The target is a type II toxin-antitoxin system RelE/ParE family toxin from Pseudomonadota, or possibly one domain of it: MELKWTSKALSDLARLYDFLVLASKPAAARTVQSLTQAPVILLTHPRMGEQLFQFEPREVRRIFTGEYEIRYELTGQTIYVLRLWYTRENR

The starting binder is an antibody Fv: VH: EVQLVESGGGLVKPGGSLRLSCAASGFTFSKYEMHWVRQTPEKRLEWVATITSSGASIYFPDSVKGRFTISRDNAKNSLYLQMNSLRAEDTAVYYCAREDLLDVYEDEYVMDVWGQGTTVTVSS VL: DIVMTQTPLSLSVTPGQPASISCKSSQRLEDLEGNTYLNWYLQKPGQSPQLLIYYVSNRFSGVPDRFSGSGSGTDFTLKISRVEAEDVGVYYCMQNFLITRTFGGGTKVEIK

This is the structural model for those sequences.
């Protein structure tokens, strides 16, 4: 089981950092570290996230860490981190 | 006019080090993600490094991770690639490239402007 | 890593005739919003690569309309409806779906 980041998910993370650093650099760093680490549990529990059935036949799921949603896709032996969202963002 | 100009290439022995520079002009450098891409003597293109606009995050393929470091100085409109423990397979023309947002509604980012390249030769 | 396979390796084309270049990815390049992360670059002799087509079919600014891109899934095509002398060079496909951007091996286009 592998974990791979899409370029779009990393762009999401970079935008979150840039927003958060305006208020507090230490808090921005902690949040980005938490978001980067959160998907690692999926390597042992790939289906723990809630499935988003509107994307079938793609197996898309989401987990939450704090006030953030992480969307991922499970394909064979690989988990792709697709998007990260602040839960009160318009999606 | 948007321009990227690389420098710092040269001949170096295996195990040696070089530092490449990329001077940016014609755009607000601090707003753009930047990359290094190399072209081997066989004309293959290989991505080798990325740095975010703020410099907060950097990324590398496994082939250069631990040996290469990317940095930027936004006050000087400059991008850098520090290459250590150089190997023969690092011989290439090294380009810097700007990542630009070409469609804000679809979030379509891509490398749109490349420099002219600087040649690195790793040879005994 | 996503492997990008281009065919043919080279083309020799009579001026004014069409050319077609294939790129196949080892996996799909689609996000959840329907974007497909396949791009085309041209490297003319003695020059750096220049962007031609981004996200399958969008022509970059200043690219003539004789260039078109198409494809879906893992199979993508760049077409030149009528090859001109200025179109000589090496064409590369590139995926930026993942952080680890990868390029095709290149297709050299020459004039007969």
């Amino acid at each position: 089981m592998e974990l791979k980041w899409t370029s779009k998910a990393l762009s999401d993370l970079a935008r979150l950092y840039d927003f958060l650093v305006l208020a507090s650099k230490p808090a921005a760093a902690r949040t980005v570290q938490s978001l980067t680490q959160a998907p690692v549990i999926l390597l042992t529990h790939p289906r723990m996230g809630e499935q988003l059935f509107q994307f079938e036949p793609r197996e898309v799921r989401r987990i939450f860490t704090g006030e953030y949603e992480i969307r991922y896709e499970l394909t064979g032996q690989t988990i792709y981190v697709l998007r990260l969202w602040y839960t009160r963002e318009n999606r | 006019e948007v321009q990227l100009v690389e420098s710092g290439g040269g001949l170096v022995k295996p195990g040696g080090s070089l530092r490449l520079s990329c001077a940016a002009s014609g755009f607000t450098f601090s707003k753009y993600e930047m990359h290094w891409v190399r072209q081997t003597p066989e004309k293959r293109l290989e991505w080798v490094a990325t740095i975010t606009s703020s410099g907060a995050s950097i990324y590398f393929p496994d082939s250069v991770k631990g040996r290469f470091t990317i940095s930027r100085d936004n006050a000087k409109n400059s991008l850098y690639l520090q290459m250590n423990s150089l190997r023969a397979e690092d011989t290439a023309v090294y380009y810097c490239a700007r990542e630009d947002l070409l469609d804000v509604y679809e979030d379509e980012y891509v490398m749109d402007v490349w420099g002219q390249g600087t040649t690195v030769t790793v040879s005994s | 890593d996503i492997v990008m396979t281009q065919t043919p390796l080279s083309l020799s084309v009579t001026p004014g005739q069409p050319a077609s270049i294939s790129c196949k990815s080892s996996q799909r390049l689609e996000d959840l919003e329907g974007n497909t992360y396949l791009n085309w670059y041209l490297q003319k002799p003695g020059q750096s690569p220049q962007l031609l087509i981004y996200y399958v079919s969008n022509r970059f600014s200043g690219v003539p309309d004789r260039f078109s891109g198409s494809g879906s899934g893992t199979d993508f095509t760049l077409k030149i409806s009528r090859v001109e002398a200025e179109d000589v060079g090496v064409y590369y496909c590139m995926q930026n779906f993942l952080i680890t951007r990868t390029f095709g091996g290149g297709t050299k286009v020459e004039i007969k």

The site spans a helical stretch of the toxin, carrying Ser7, Lys8, Leu10 and Tyr17, and a strand surface that includes Lys4, Trp5, Val60, Tyr80, Leu82 and Arg83. CDR-L3 pairs its backbone with Trp5 and Ser7, CDR-L1 lies among the strands and the nearby Lys8, Phe55 and Arg58, and CDR-H2 rests against the helix. Binder residues are prefixed H: or L: for the heavy or light chain and numbered sequentially along each; target residues have no prefix. All structures and binding effects are computed, not measured. Each round is compared with the parent, the best design so far.

The first round, L:Leu32→Gly in CDR-L1, is predicted to impair binding severely. The leucine nestles against Phe55, Val60 and Leu82, whereas the glycine variant cannot be placed reliably on the toxin. Loss of hydrophobic burial is the likely cause, perhaps compounded by a more flexible loop.

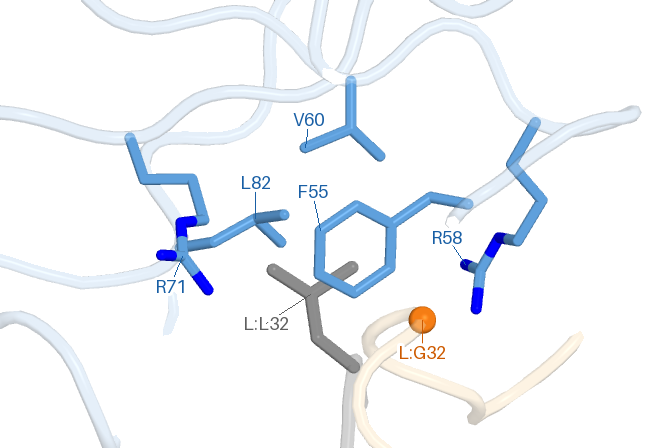
L:Leu32→Gly beside Phe55, Val60 and Leu82, with close-ups showing the old side chain in gray, the new in orange and target residues in blue. These views use one predicted model apiece and draw its polar contacts as dashes; the discussion ignores those that don't recur across predictions.

With L:Arg101→Ala in CDR-L3, predicted binding is reduced. The arginine only grazes Ser7, and alanine makes no lasting contact. So marginal an interaction hardly explains the result; the arginine may also support the surrounding loop.

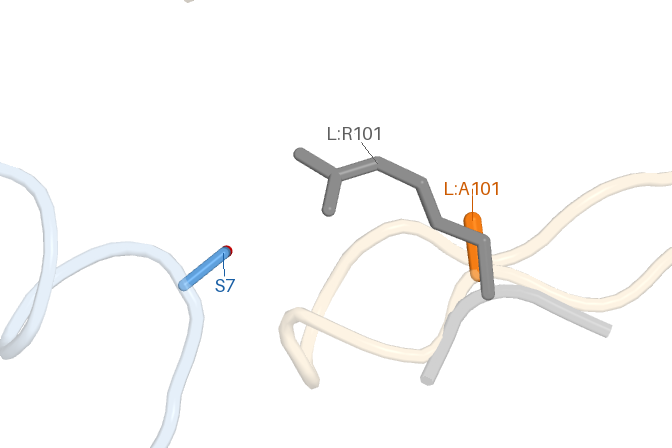
L:Arg101→Ala near the target's Ser7.

H:Glu33→Gln in CDR-H1 is predicted to improve binding, and this variant becomes the parent. Neither residue touches the toxin consistently, so the contacts offer no explanation. Glutamine keeps the shape of glutamate without its charge, which may ease an electrostatic or desolvation cost.

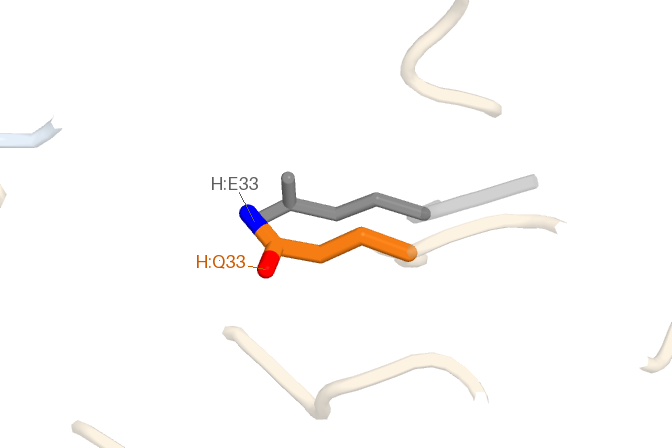
H:Glu33→Gln, with no target residue close enough to draw.

The CDR-L3 variant L:Asn96→Ile is predicted to bind far more weakly. The backbone hydrogen bond to Ser7 survives and L:Leu98 adds another, while H:Ser54 loses the packing on Tyr17 that it has in the parent. These shifts seem small for the penalty, suggesting that a branched, nonpolar side chain fits poorly within the loop.

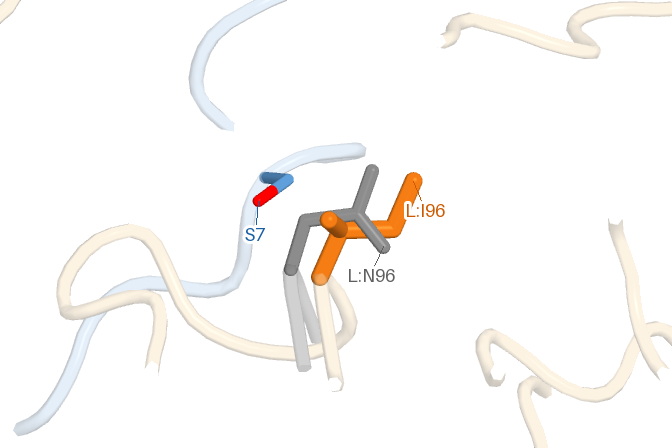
L:Asn96→Ile alongside Ser7 of the toxin.

L:Ile99→Arg, further along CDR-L3, greatly reduces predicted binding. Isoleucine forms a main-chain hydrogen bond with Trp5 and lays its side chain against Trp5 and Leu10. With arginine, no dependable model of the complex emerges. A long, charged group probably cannot settle on this nonpolar surface without disturbing the backbone pairing.

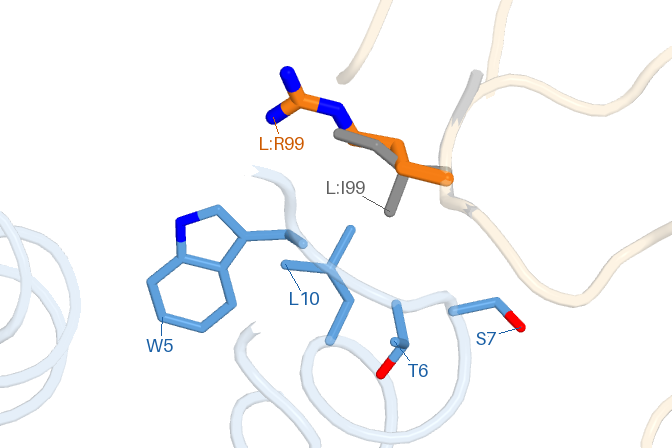
L:Ile99→Arg with the target's Trp5, Thr6, Ser7 and Leu10.

Next door, L:Leu98→Ile is predicted to impair binding. Leucine contacts Lys4, Thr6 and Tyr80; isoleucine retains only Tyr80, although it gains a backbone hydrogen bond to Ser7. L:Ile99 also loses its packing against Trp5. Because the two side chains are isomers, the difference points to shape, with branching next to the backbone apparently spoiling the fit.

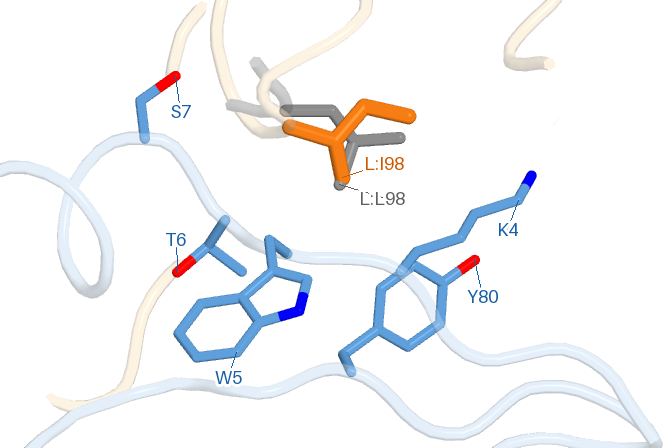
L:Leu98→Ile among target residues Lys4 to Ser7 and Tyr80.

Predicted binding is reduced by L:Arg101→Ser. The faint contact with Ser7 disappears, and a new backbone hydrogen bond from L:Leu98 to Ser7 does not compensate. Since serine and alanine both fall short, arginine's length or charge may serve a purpose that its target contacts do not reveal.

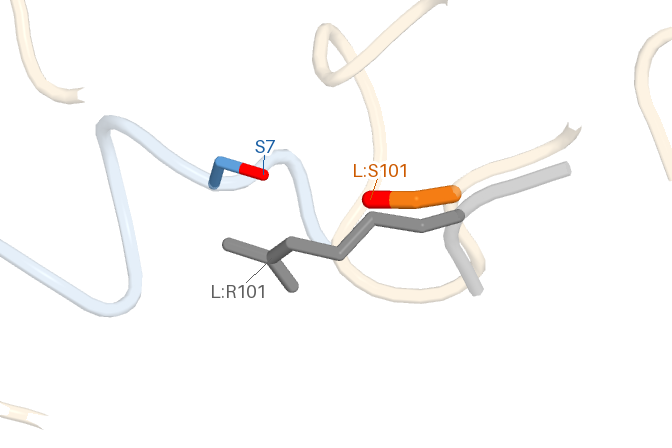
L:Arg101→Ser and the toxin's Ser7.

In CDR-H2, H:Ala56→Leu leaves predicted binding essentially unchanged, and the parent stays. Leucine keeps the contact with Tyr17 and reaches Ala29, while H:Thr52 comes to rest on Leu10. Across the interface, however, L:Glu30 loses its backbone hydrogen bond to Arg58, and both L:Asp31 and L:Glu33 lose their salt bridges to Lys8. The gains and losses plausibly cancel.

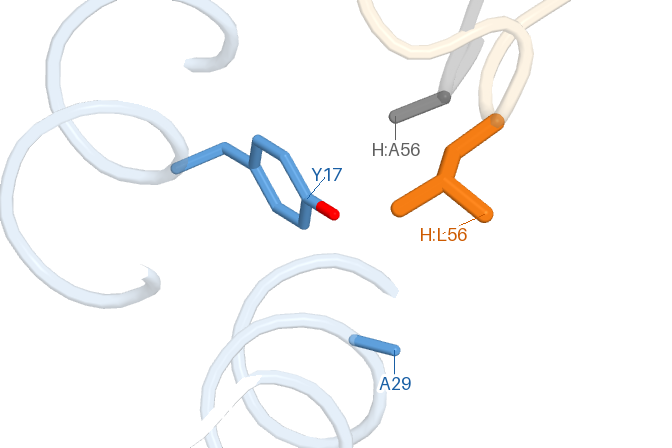
H:Ala56→Leu next to the target's Tyr17 and Ala29.

L:Glu33→Thr in CDR-L1 is predicted to impair binding sharply. Glutamate forms salt bridges with both Lys8 and Arg83, whereas the short, neutral threonine holds neither. L:Asp31 also lets go of Lys8, which instead packs and pairs with H:Asp107. That new pairing appears to be a poor replacement for the light chain's charge network.

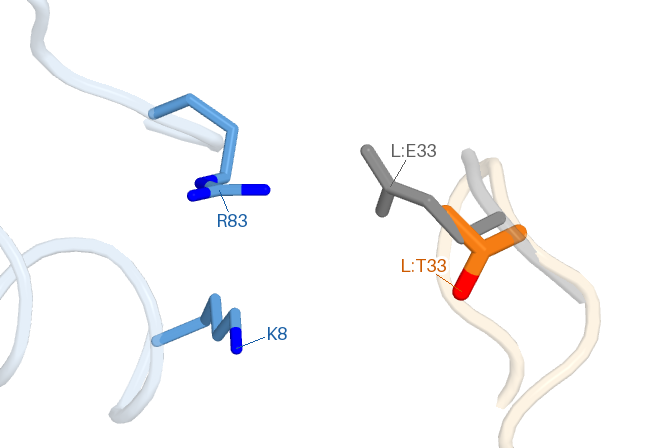
L:Glu33→Thr with Lys8 and Arg83 of the toxin.

At the same position, the L:Glu33→Asn variant is predicted to bind more weakly. Both salt bridges vanish, leaving a glancing contact with Arg83, and Lys8 again trades L:Asp31 for H:Asp107. The remaining touch may explain why the penalty is smaller than with threonine, but both results suggest that this basic patch favors a negative charge.

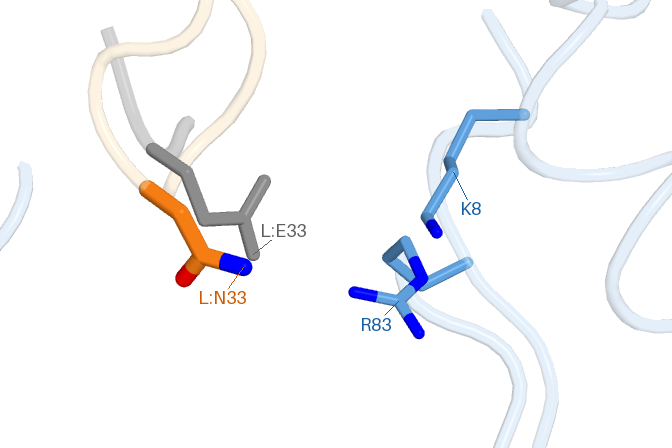
L:Glu33→Asn beside the target's Lys8 and Arg83.

With H:Leu102→Pro in CDR-H3, predicted binding is about the same, and the substitution is not kept. Neither residue engages the toxin steadily, and L:Leu98 gains a backbone hydrogen bond to Ser7 without evident benefit. The position seems to tolerate even proline's restricted backbone.

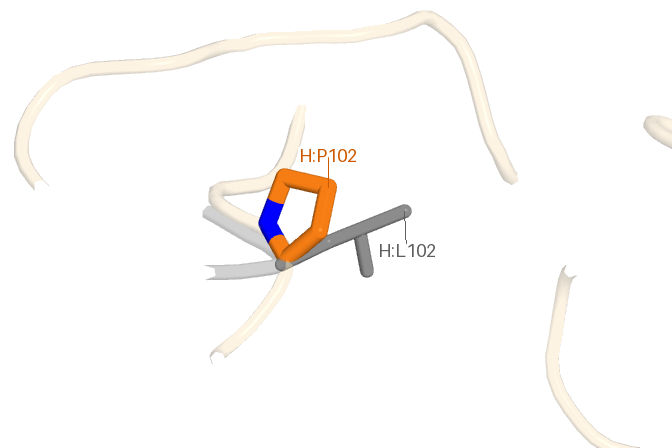
H:Leu102→Pro, with no toxin residue within drawing range.

The CDR-H2 substitution H:Ser57→Asp reduces predicted binding. Both side chains merely brush Val32, but elsewhere Lys8 exchanges its salt bridge with L:Glu33 for one with H:Asp107. The cost may come from that rearrangement or from placing an unpaired carboxylate near nonpolar surface.

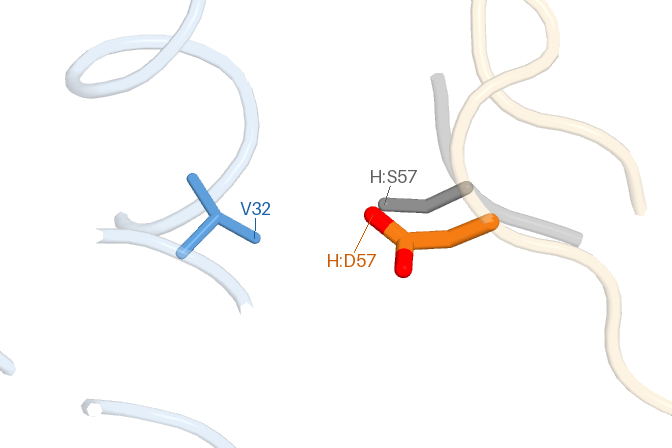
H:Ser57→Asp near Val32 of the target.

Back in CDR-L3, L:Asn96→Asp is predicted to impair binding greatly. The backbone hydrogen bond to Ser7 persists, yet Lys8 leaves both L:Asp31 and L:Glu33, forming a salt bridge and a backbone hydrogen bond with H:Asp107. Aspartate is nearly the same shape as asparagine, so its charge is the probable cause, perhaps by unsettling the acidic cluster around Lys8.

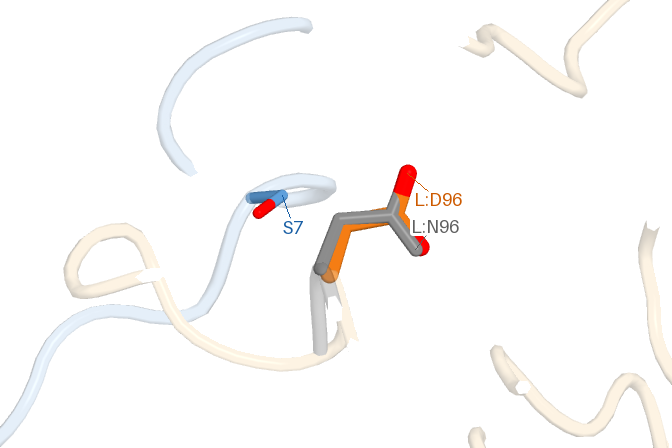
L:Asn96→Asp next to the toxin's Ser7.

The CDR-L1 variant L:Glu30→Leu is predicted to bind more tightly and takes over as parent. Glutamate makes a backbone hydrogen bond to Arg58 but, despite the opposite charges, no salt bridge. Leucine preserves that bond and also packs against Arg58. Arginine has a hydrocarbon stem and a flat head, and covering such surface is probably worth more here than an unpaired charge.

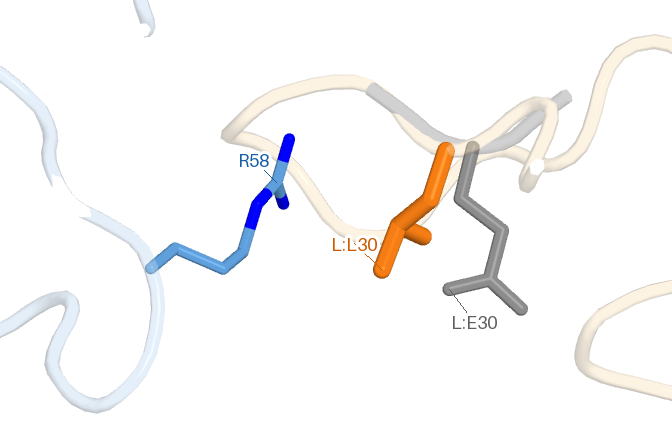
L:Glu30→Leu alongside the target's Arg58.

With H:Ser57→Leu in CDR-H2, predicted binding is improved, and the substitution is carried forward. Serine has no persistent contact in the parent, while leucine reaches Leu10, Leu13 and Ala14. These residues form a nonpolar face of the helix, whose burial would explain the gain and is consistent with aspartate's poor showing here.

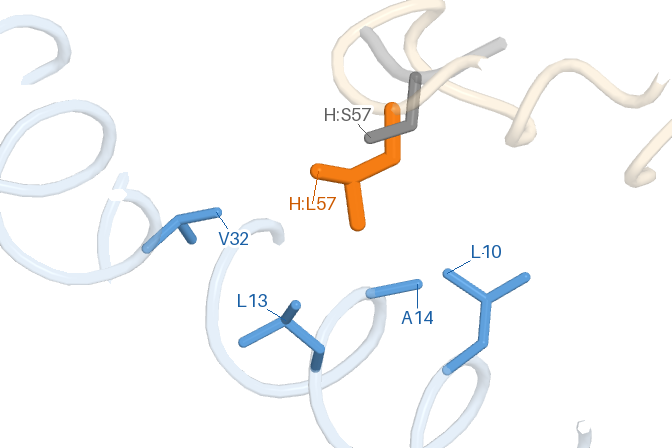
H:Ser57→Leu with Leu10, Leu13, Ala14 and Val32 of the toxin.

L:Asn35→Glu in CDR-L1 makes no appreciable difference to predicted binding, so the parent is retained. Asparagine lies at the fringe of Lys8, and glutamate forms no stable contact at all. An acid near a lysine does not guarantee a salt bridge, which also requires suitable geometry.

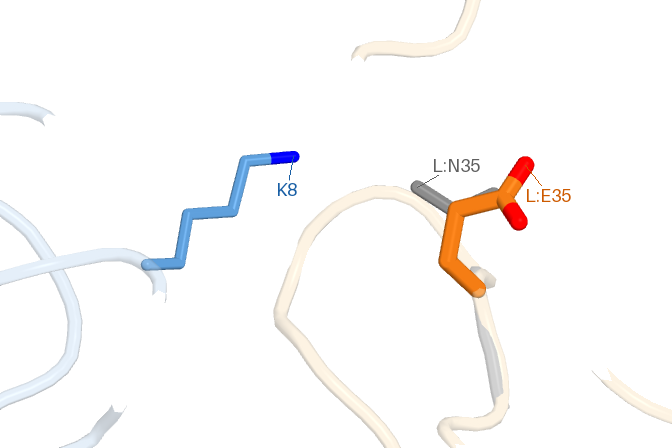
L:Asn35→Glu near the target's Lys8.

After L:Asn96→Ser in CDR-L3, predicted binding is effectively unchanged, and asparagine stays. Serine keeps the backbone hydrogen bond to Ser7, as does every residue tried here, so that bond cannot explain their differences. Taken with isoleucine and aspartate, the result suggests a need for a compact, polar, uncharged side chain.

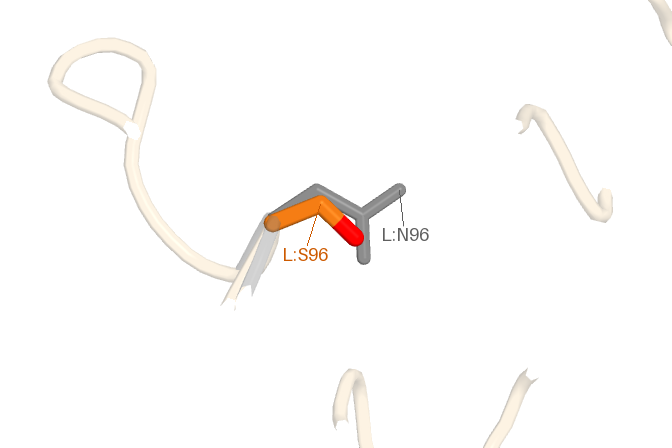
L:Asn96→Ser, with no target residue near enough to be shown.

H:Ser54→Glu in CDR-H2 leaves predicted binding much as it was and is not adopted. Both residues lie against Tyr17, but glutamate also brings its charge close to Asp18. Any benefit from the longer side chain may be offset by repulsion.

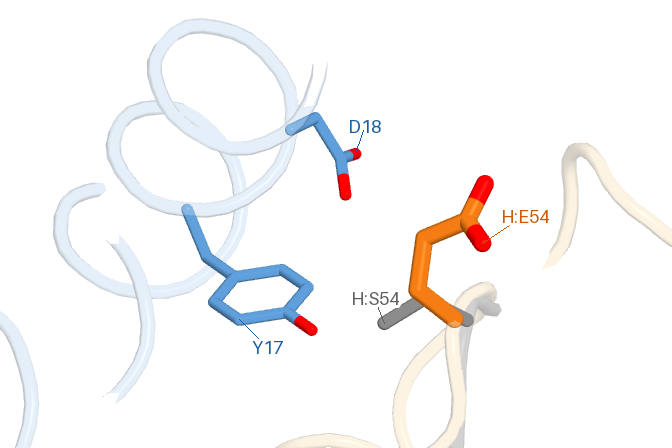
H:Ser54→Glu beside the toxin's Tyr17 and Asp18.

The best design overall carries H:Glu33→Gln/H:Ser57→Leu/L:Glu30→Leu. It is predicted to bind far more tightly than the starting antibody, and its interface is modelled with confidence.

Its sequence is: VH: EVQLVESGGGLVKPGGSLRLSCAASGFTFSKYQMHWVRQTPEKRLEWVATITSSGALIYFPDSVKGRFTISRDNAKNSLYLQMNSLRAEDTAVYYCAREDLLDVYEDEYVMDVWGQGTTVTVSS VL: DIVMTQTPLSLSVTPGQPASISCKSSQRLLDLEGNTYLNWYLQKPGQSPQLLIYYVSNRFSGVPDRFSGSGSGTDFTLKISRVEAEDVGVYYCMQNFLITRTFGGGTKVEIK

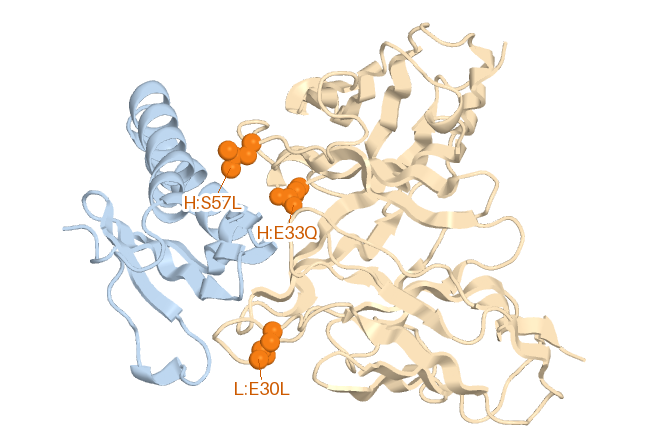
The whole final complex, with the target in pale blue, the binder in pale orange and the side chains that differ from the start as orange spheres.

Against this toxin, the predictions favor a binder anchored by its light chain. L:Leu32 supplies hydrophobic bulk for Phe55, Val60 and Leu82, L:Ile99 covers Trp5 and Leu10, and L:Leu98 fits Lys4, Thr6 and Tyr80 better than its isomer does. The acids L:Asp31 and L:Glu33 hold Lys8, with L:Glu33 also reaching Arg83. CDR-L3 fares best with a small, neutral, polar residue such as L:Asn96 or L:Ser96, and with L:Arg101 retained.

Around that core, the predictions favor nonpolar packing from L:Leu30 on Arg58 and from H:Leu57 on the helix, along with the neutral H:Gln33. They argue against stripping or charging the hydrophobic anchors, neutralizing L:Glu33, placing an acid at H:57, or putting an acid or a branched hydrophobe at L:96. Charge appears most useful where it forms a definite salt bridge, and added bulk where it covers nonpolar surface while leaving the network around Lys8 intact.